# Nanobody mutations against adenosylcobinamide amidohydrolase

The target is adenosylcobinamide amidohydrolase from Thermoproteus: MTLFVLDLGRDLSALGNVVLGGFGRVRYVVFKQVDRYVEDFELYARALLEGLGITNRAAIFFTAVDISSMRHVEGRLVELYATVGLANPACIGDRPTGGAHTVNILVVSKTALSSRGLLDLYRTAAEAKAATLTARGLCGGKPSLGTVSDAVLVAAPPGDAHYAGAATEVGAEASFLIYEILNK

The starting nanobody, numbered sequentially along its chain: EVQLVESGGGLVQPGGSLRLSCAASGRTFGASYSGWYRQAPGKGRELVAGIFRGDGRTGYADSVKGRFTISRDNAKNTLYLQMNSLRPEDTAVYYCAFPVGRYFVLGGDEYFYWGQGTLVTVSS

All structures and binding effects here are computational predictions, not measurements.

## Gly59 to Tyr, Phe104 to Gln

Would tyrosine in place of Gly59 and glutamine in place of Phe104 make the binder better?

Probably not; it looks far worse than the parent, the best design so far, which is kept. Binder Gly59 (CDR2) grazes target Gly51, Leu52 and Gly53, while Phe104 (CDR3) lies against target Val5 and hydrogen-bonds to it, backbone to backbone. The mutant cannot be placed reliably, perhaps through crowding or lost nonpolar contact.

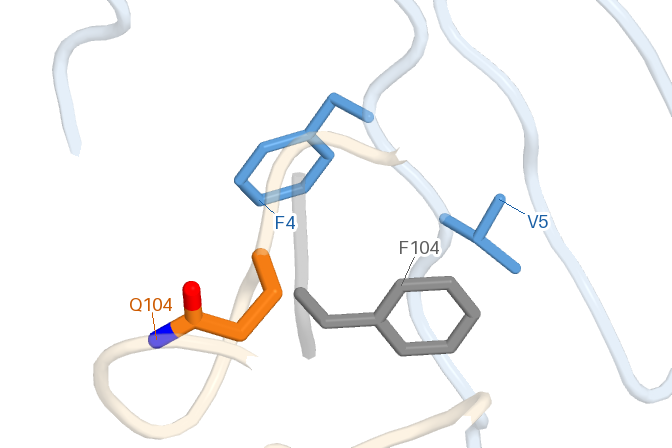
Glutamine in place of Phe104 near target Phe4 and Val5, with the old side chain gray, the new orange and target residues blue. Here and below, any dashes link polar atoms that lie close in one sampled model; only those that persist from model to model count as bonds in the text.

## Gly59 to Thr, Leu106 to Met

Can threonine in place of Gly59 and methionine in place of Leu106 be regarded as beneficial?

No, they are predicted to be detrimental. Binder Leu106 (CDR3) meets target Leu3 through both packing and a backbone hydrogen bond. The mutant's pose is uncertain, and either mutation could be responsible.

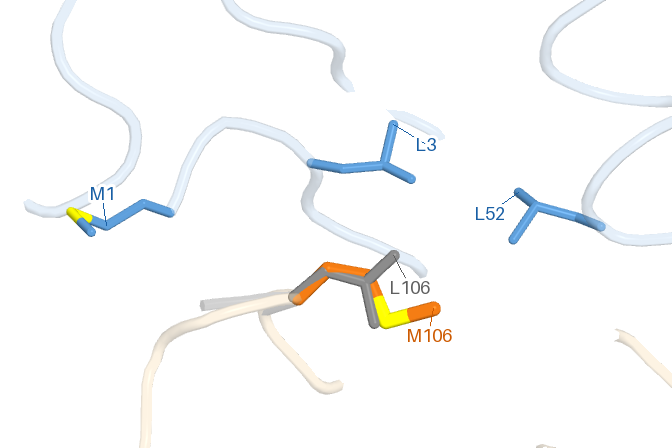
Methionine in place of Leu106 near target Leu3 and Leu52.

## Tyr103 to Arg, Leu106 to Met

If the parent acquires arginine in place of Tyr103 and methionine in place of Leu106, which way does binding move?

Sharply downward, the prediction says, with no dependable pose. Binder Tyr103 covers target Phe4, Leu6 and Tyr81, a hydrophobic patch that may suit a ring better than a charge, though methionine could contribute to the loss.

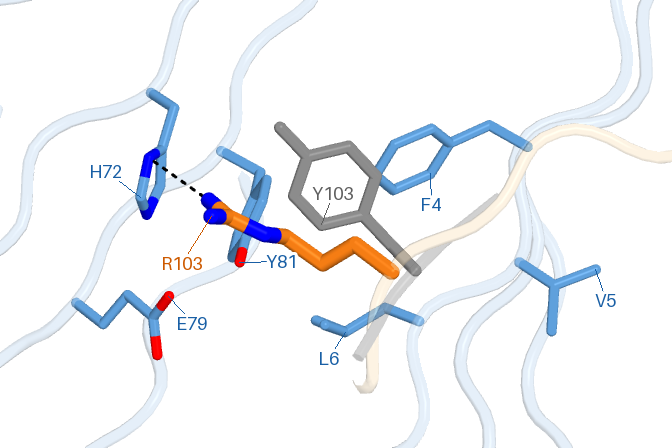
Arginine in place of Tyr103 near target Phe4, Leu6 and Tyr81.

## Phe52 to Arg, Gly107 to Trp

Are arginine in place of Phe52 and tryptophan in place of Gly107 worth it?

Probably not; binding is predicted to fall steeply. Binder Phe52 (CDR2) rests on target Tyr28, Leu52 and Ile54, while Gly107 has no lasting contact. No convincing complex forms, possibly because a charge enters that greasy site.

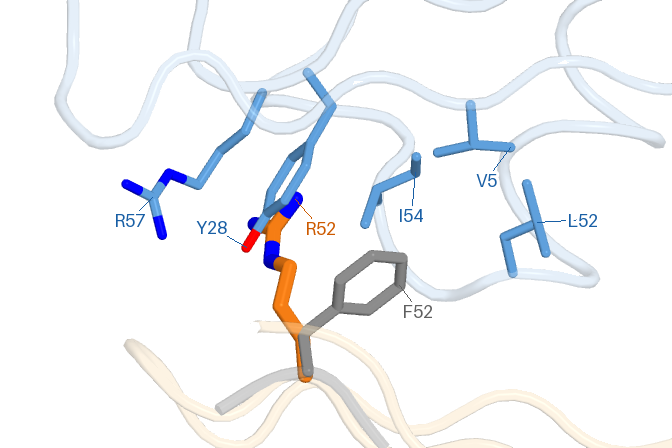
Arginine in place of Phe52, overlaid on the parent's pose, near target Tyr28, Leu52 and Ile54.

## Leu106 to Val

Does valine in place of Leu106 reduce the binder's affinity?

Yes, predicted affinity decreases, and the pose becomes uncertain. The shorter side chain may reach target Leu3 less well in this parent.

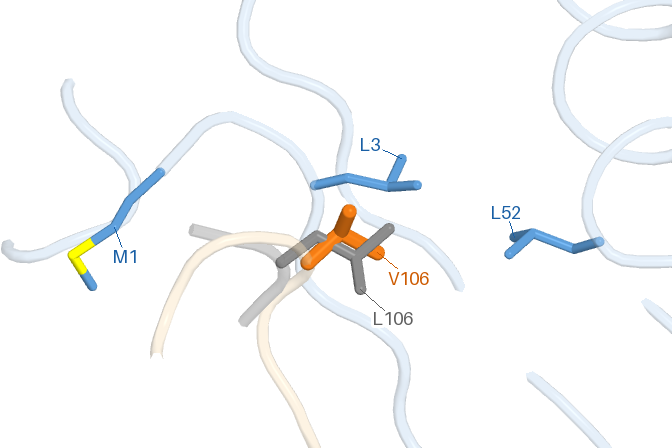
Valine in place of Leu106 near target Leu3 and Leu52.

## Phe52 to Trp, Arg57 to Ser, Leu106 to Val, Gly108 to Ser

In which direction do tryptophan in place of Phe52, serine in place of both Arg57 and Gly108, and valine in place of Leu106 push binding?

Upward, by prediction, and this mutant becomes the parent. Binder Trp52 still contacts target Tyr28 and Ile54, and adds a hydrogen bond to the backbone of target Leu52, which phenylalanine's ring cannot offer. Binder Ser57 only brushes target Gly53, giving up packing but ending a likely repulsion from the target's own Arg57.

Binder Ser108 makes no stable contact. Val106, unfavorable alone, now preserves the contacts with target Leu3, so the others may be compensating for it.

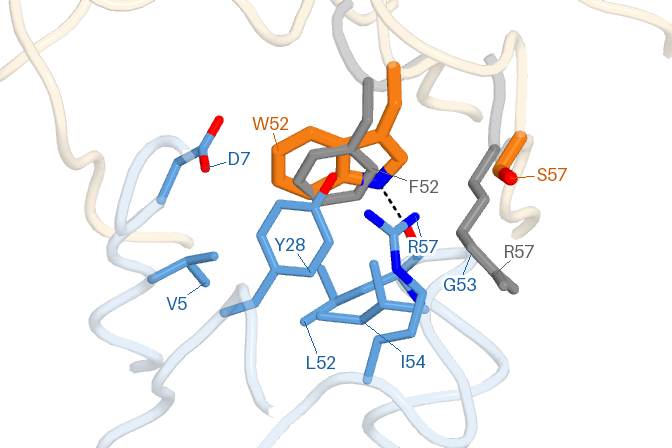
Tryptophan in place of Phe52 and serine in place of Arg57 near target Tyr28, Leu52, Ile54 and Arg57.

## Gly101 to Lys, Val105 to Ile

Would lysine in place of Gly101 and isoleucine in place of Val105 make the binder better?

Probably, yes; the model prefers this mutant, and both carry forward. Binder Ile105 presses on target Phe4 and Ile67 as valine does, perhaps filling the space better, while position 101 stays off the target. Nearby, binder Arg102 gains a hydrogen bond to the backbone of target Asp7, and Tyr103 regains target Tyr81.

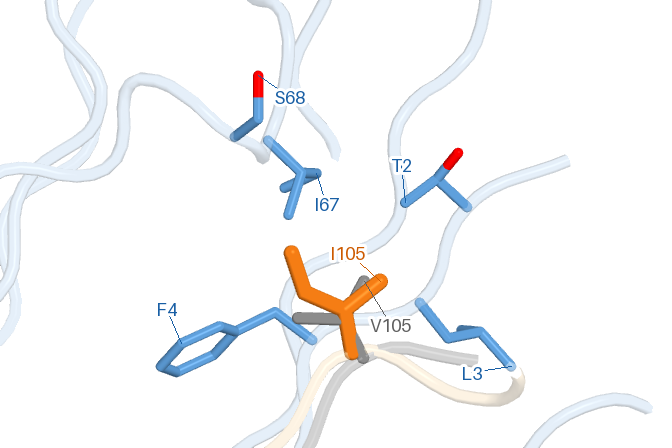
Isoleucine in place of Val105 near target Phe4 and Ile67.

## Arg102 to Phe, Phe104 to Gln

Can phenylalanine in place of Arg102 and glutamine in place of Phe104 be regarded as beneficial?

No, they are predicted to be severely detrimental, leaving no credible pose. Binder Arg102 contacts target Leu6, hydrogen-bonds to Asp7 and forms a salt bridge with Glu79. Phenylalanine cannot make that bridge, and glutamine probably suits target Val5 poorly.

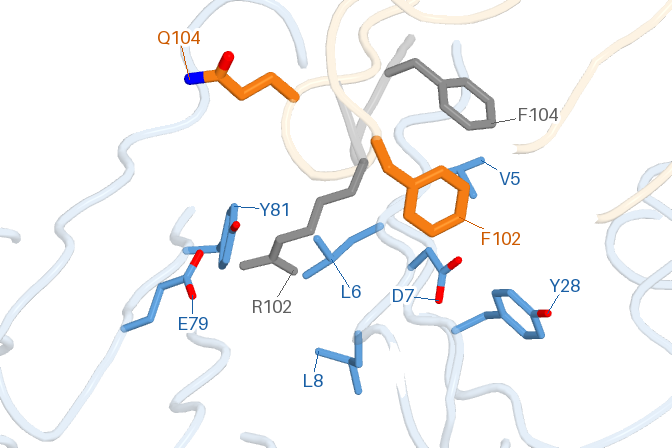
Phenylalanine in place of Arg102 and glutamine in place of Phe104, overlaid on the parent's pose, near target Val5, Asp7 and Glu79.

## Ser32 to Thr

If the parent acquires threonine in place of Ser32, which way does binding move?

Probably nowhere; the prediction stays about flat, and serine is kept. Either hydroxyl at this CDR1 position hydrogen-bonds to target Asp7.

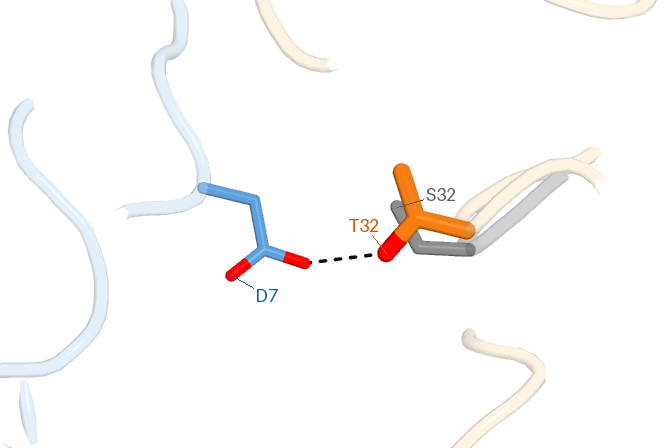
Threonine in place of Ser32 near target Asp7.

## Phe29 to Ser, Ser32 to Pro

Are serine in place of Phe29 and proline in place of Ser32 worth it?

Probably not; binding is predicted to fall. Lacking a hydroxyl, binder Pro32 loses the hydrogen bond and merely skims target Asp7. Position 29 has no regular target contact either way, though it might affect loop shape.

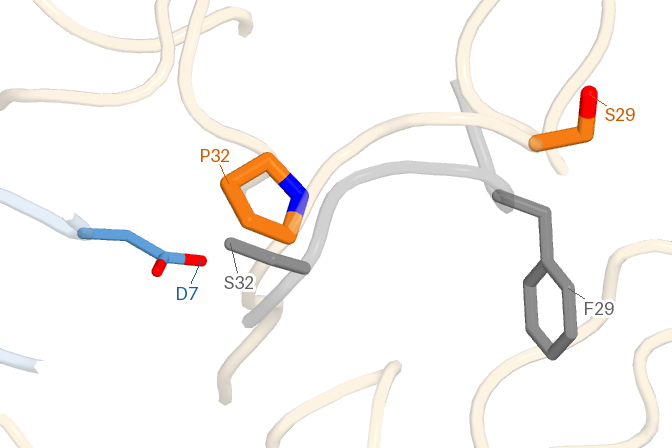
Proline in place of Ser32 and serine in place of Phe29, with target Asp7.

## Trp52 to Phe, Ile105 to Val

Do phenylalanine in place of Trp52 and valine in place of Ile105 reduce affinity?

Yes, predicted affinity drops greatly, and the pose is unreliable. Both reversions shrink side chains that touch the target, and phenylalanine forfeits the hydrogen bond to target Leu52.

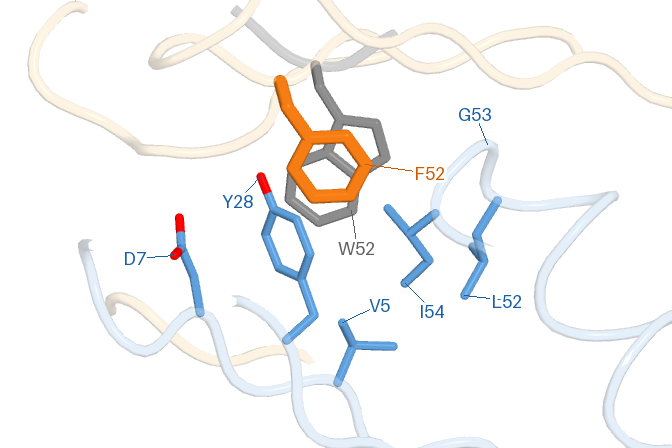
Phenylalanine in place of Trp52 near target Tyr28, Leu52 and Ile54.

## Ser32 to Asp, Trp52 to Tyr, Ser57 to Asn, Gly59 to Lys

In which direction do aspartate in place of Ser32, tyrosine in place of Trp52, asparagine in place of Ser57 and lysine in place of Gly59 push binding?

Far downward, by prediction. Binder Tyr52 retains the hydrogen bond to target Leu52, while Asn57 and Lys59 add bonds to the backbones of target Gly53 and Gly51. However, binder Asp32 sets a negative charge beside target Asp7, and Arg102 loses its packing on target Leu6 while bonding to Leu8. Repulsion may outweigh the additions.

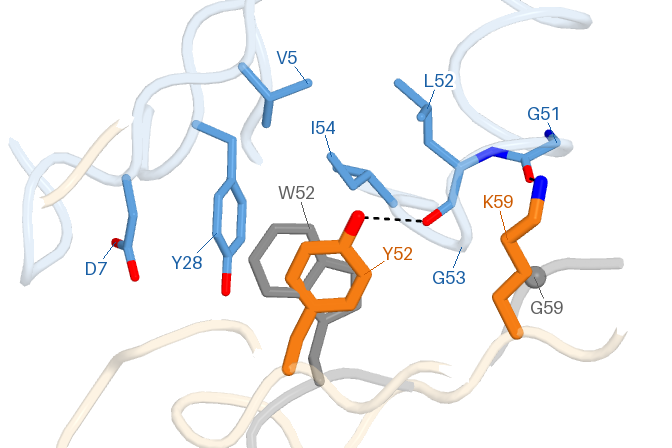
Tyrosine in place of Trp52 and lysine in place of Gly59 near target Tyr28, Gly51 and Leu52.

## Trp52 to Tyr, Phe104 to Gln

Would tyrosine in place of Trp52 and glutamine in place of Phe104 make the binder better?

Probably not; the model rates it far worse and cannot settle on a pose. Lost cover over target Tyr28, Ile54 or Val5 is plausible, but neither mutation is tested alone.

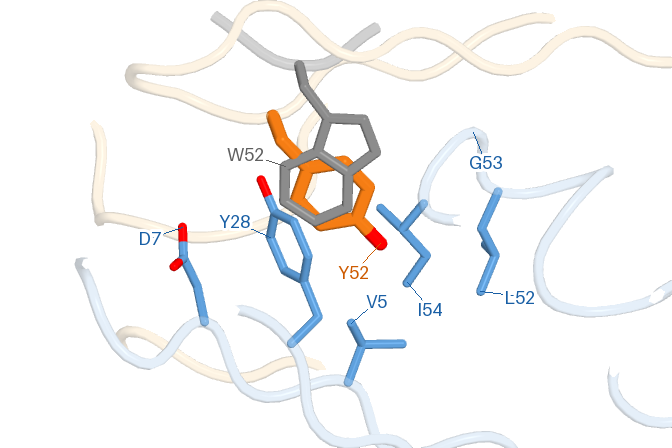
Tyrosine in place of Trp52 near target Val5, Tyr28 and Ile54.

## Ser57 to Thr, Thr58 to Phe, Arg102 to Glu, Ile105 to Val

Can threonine in place of Ser57, phenylalanine in place of Thr58, glutamate in place of Arg102 and valine in place of Ile105 be regarded as beneficial?

No, they are predicted to be highly detrimental, with no trustworthy pose. Binder positions 57 and 58 only graze target Gly53. The likeliest suspect is Glu102, which would repel target Glu79 where arginine attracts it.

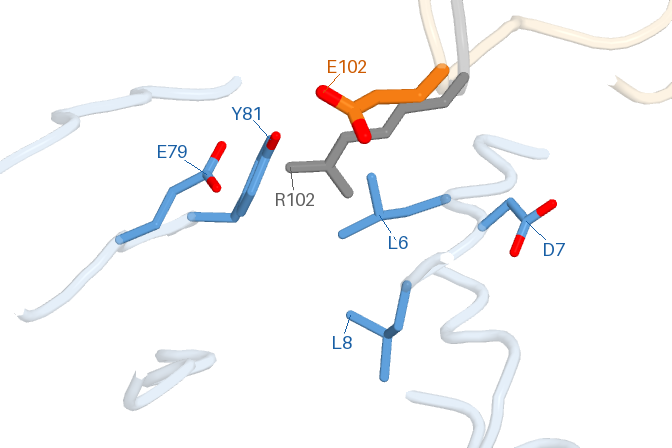
Glutamate in place of Arg102 near target Asp7 and Glu79.

## Trp52 to Phe, Phe104 to Tyr

If the parent acquires phenylalanine in place of Trp52 and tyrosine in place of Phe104, which way does binding move?

Steeply downward, the prediction says, and the pose is lost. Staying aromatic is apparently insufficient: one ring gives up its hydrogen bond to target Leu52, and the other brings a hydroxyl near nonpolar target Val5.

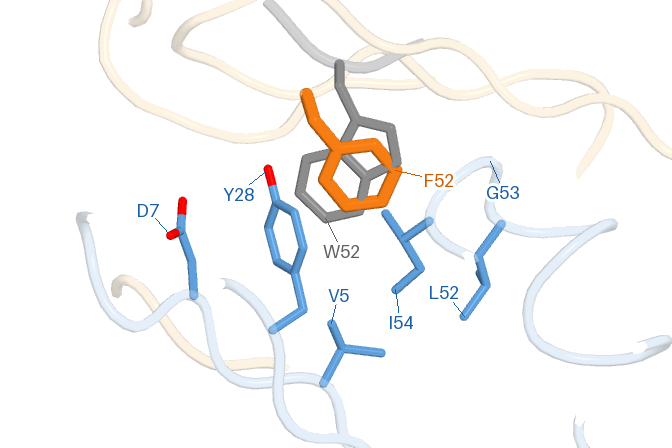
Phenylalanine in place of Trp52 near target Val5, Tyr28 and Leu52.

## Val100 to Lys

Is lysine in place of Val100 worth it?

Probably, yes. A gain in binding is predicted, and the mutant becomes the parent. Neither residue at this CDR3 position consistently touches the target, so contacts do not explain the gain.

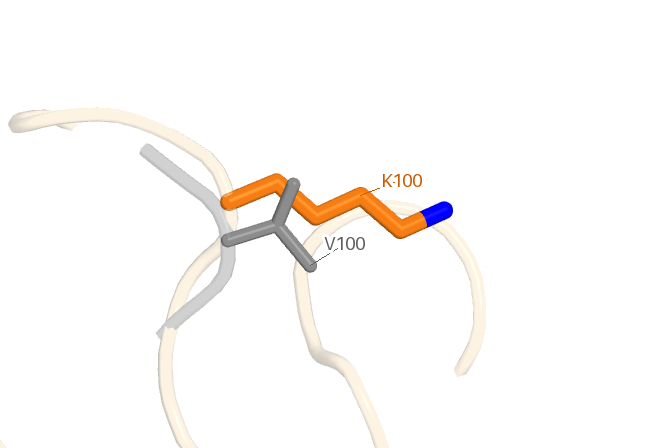
Lysine in place of Val100, with no target residue close enough to draw.

## Gly54 to Ser, Pro99 to Ala

Do serine in place of Gly54 and alanine in place of Pro99 reduce affinity?

No, predicted affinity increases, and both carry forward. Binder Ser54 (CDR2) hydrogen-bonds to target Tyr28, where glycine has no stable contact. Position 99 remains off the target, but alanine could help through the shape of CDR3.

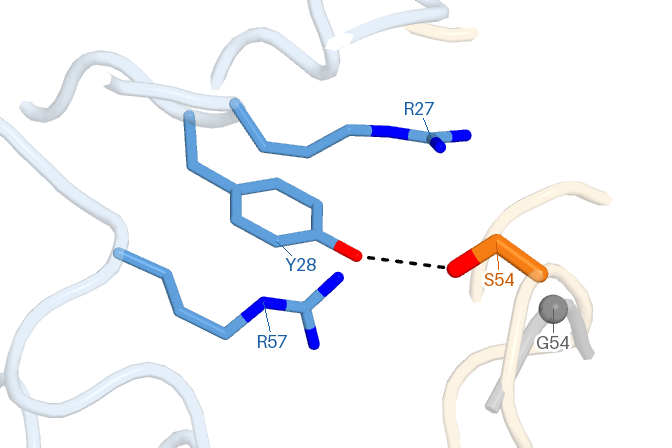
Serine in place of Gly54 near target Arg27, Tyr28 and Arg57.

## Gly59 to Leu, Ile105 to Val

In which direction do leucine in place of Gly59 and valine in place of Ile105 push binding?

Far downward, by prediction. Binder Leu59 leans on target Leu52, and Val105 touches target Phe4 as well as Ile67. Binder Ser54 and Asp55 gain hydrogen bonds to target Arg27 and Tyr28, but framework Lys65 loses its salt bridge with target Glu50. Leucine may displace this edge, though the contacts hardly explain so large a drop.

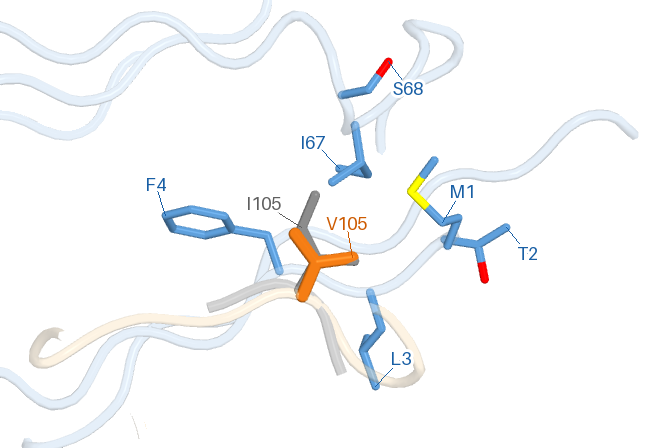
Valine in place of Ile105 near target Phe4 and Ile67.

## What the target asks of a binder

The best design is the mutant that adds Ser54 and Ala99, predicted to bind far better than the start and with a confidently modelled interface: EVQLVESGGGLVQPGGSLRLSCAASGRTFGASYSGWYRQAPGKGRELVAGIWRSDGSTGYADSVKGRFTISRDNAKNTLYLQMNSLRPEDTAVYYCAFAKKRYFIVGSDEYFYWGQGTLVTVSS

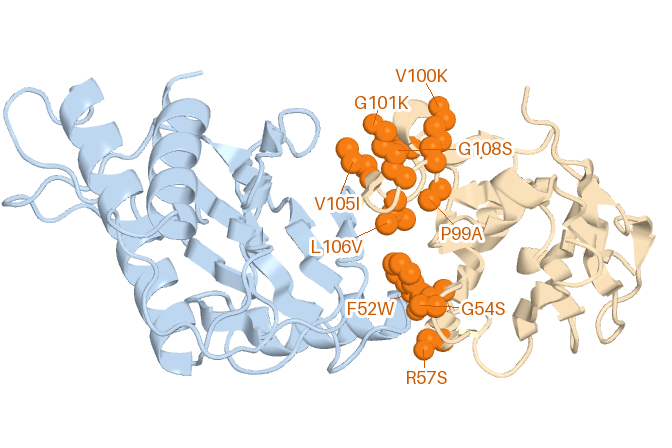
The final complex, with the target pale blue, the binder pale orange and side chains that differ from the start as orange spheres.

The predictions favor a CDR3 running along the target's first strand, with binder Arg102, Phe104 and Val106 making backbone hydrogen bonds to target Asp7, Val5 and Leu3. Position 102 appears to need a positive charge for target Glu79. Positions 103 to 106 suit aromatic or aliphatic side chains, with Tyr103 on target Phe4, Leu6 and His72, and Ile105 on target Ile67. Lysine is favored at 100, for unclear reasons.

In CDR2, they favor tryptophan at 52, combining packing with a hydrogen bond, and small polar residues at 54 and 57. Binder Asp55 and Lys65 pair with target Arg57 and Glu50, and Tyr60 bonds to the backbone of target Gly51. In CDR1, position 32 suits a small hydroxyl for target Asp7.

The predictions argue against like charges facing each other, polar replacements on the hydrophobic patches, smaller residues at 52 or 105, and anything larger than glycine at 59, although these warnings all rest on mutants with several mutations.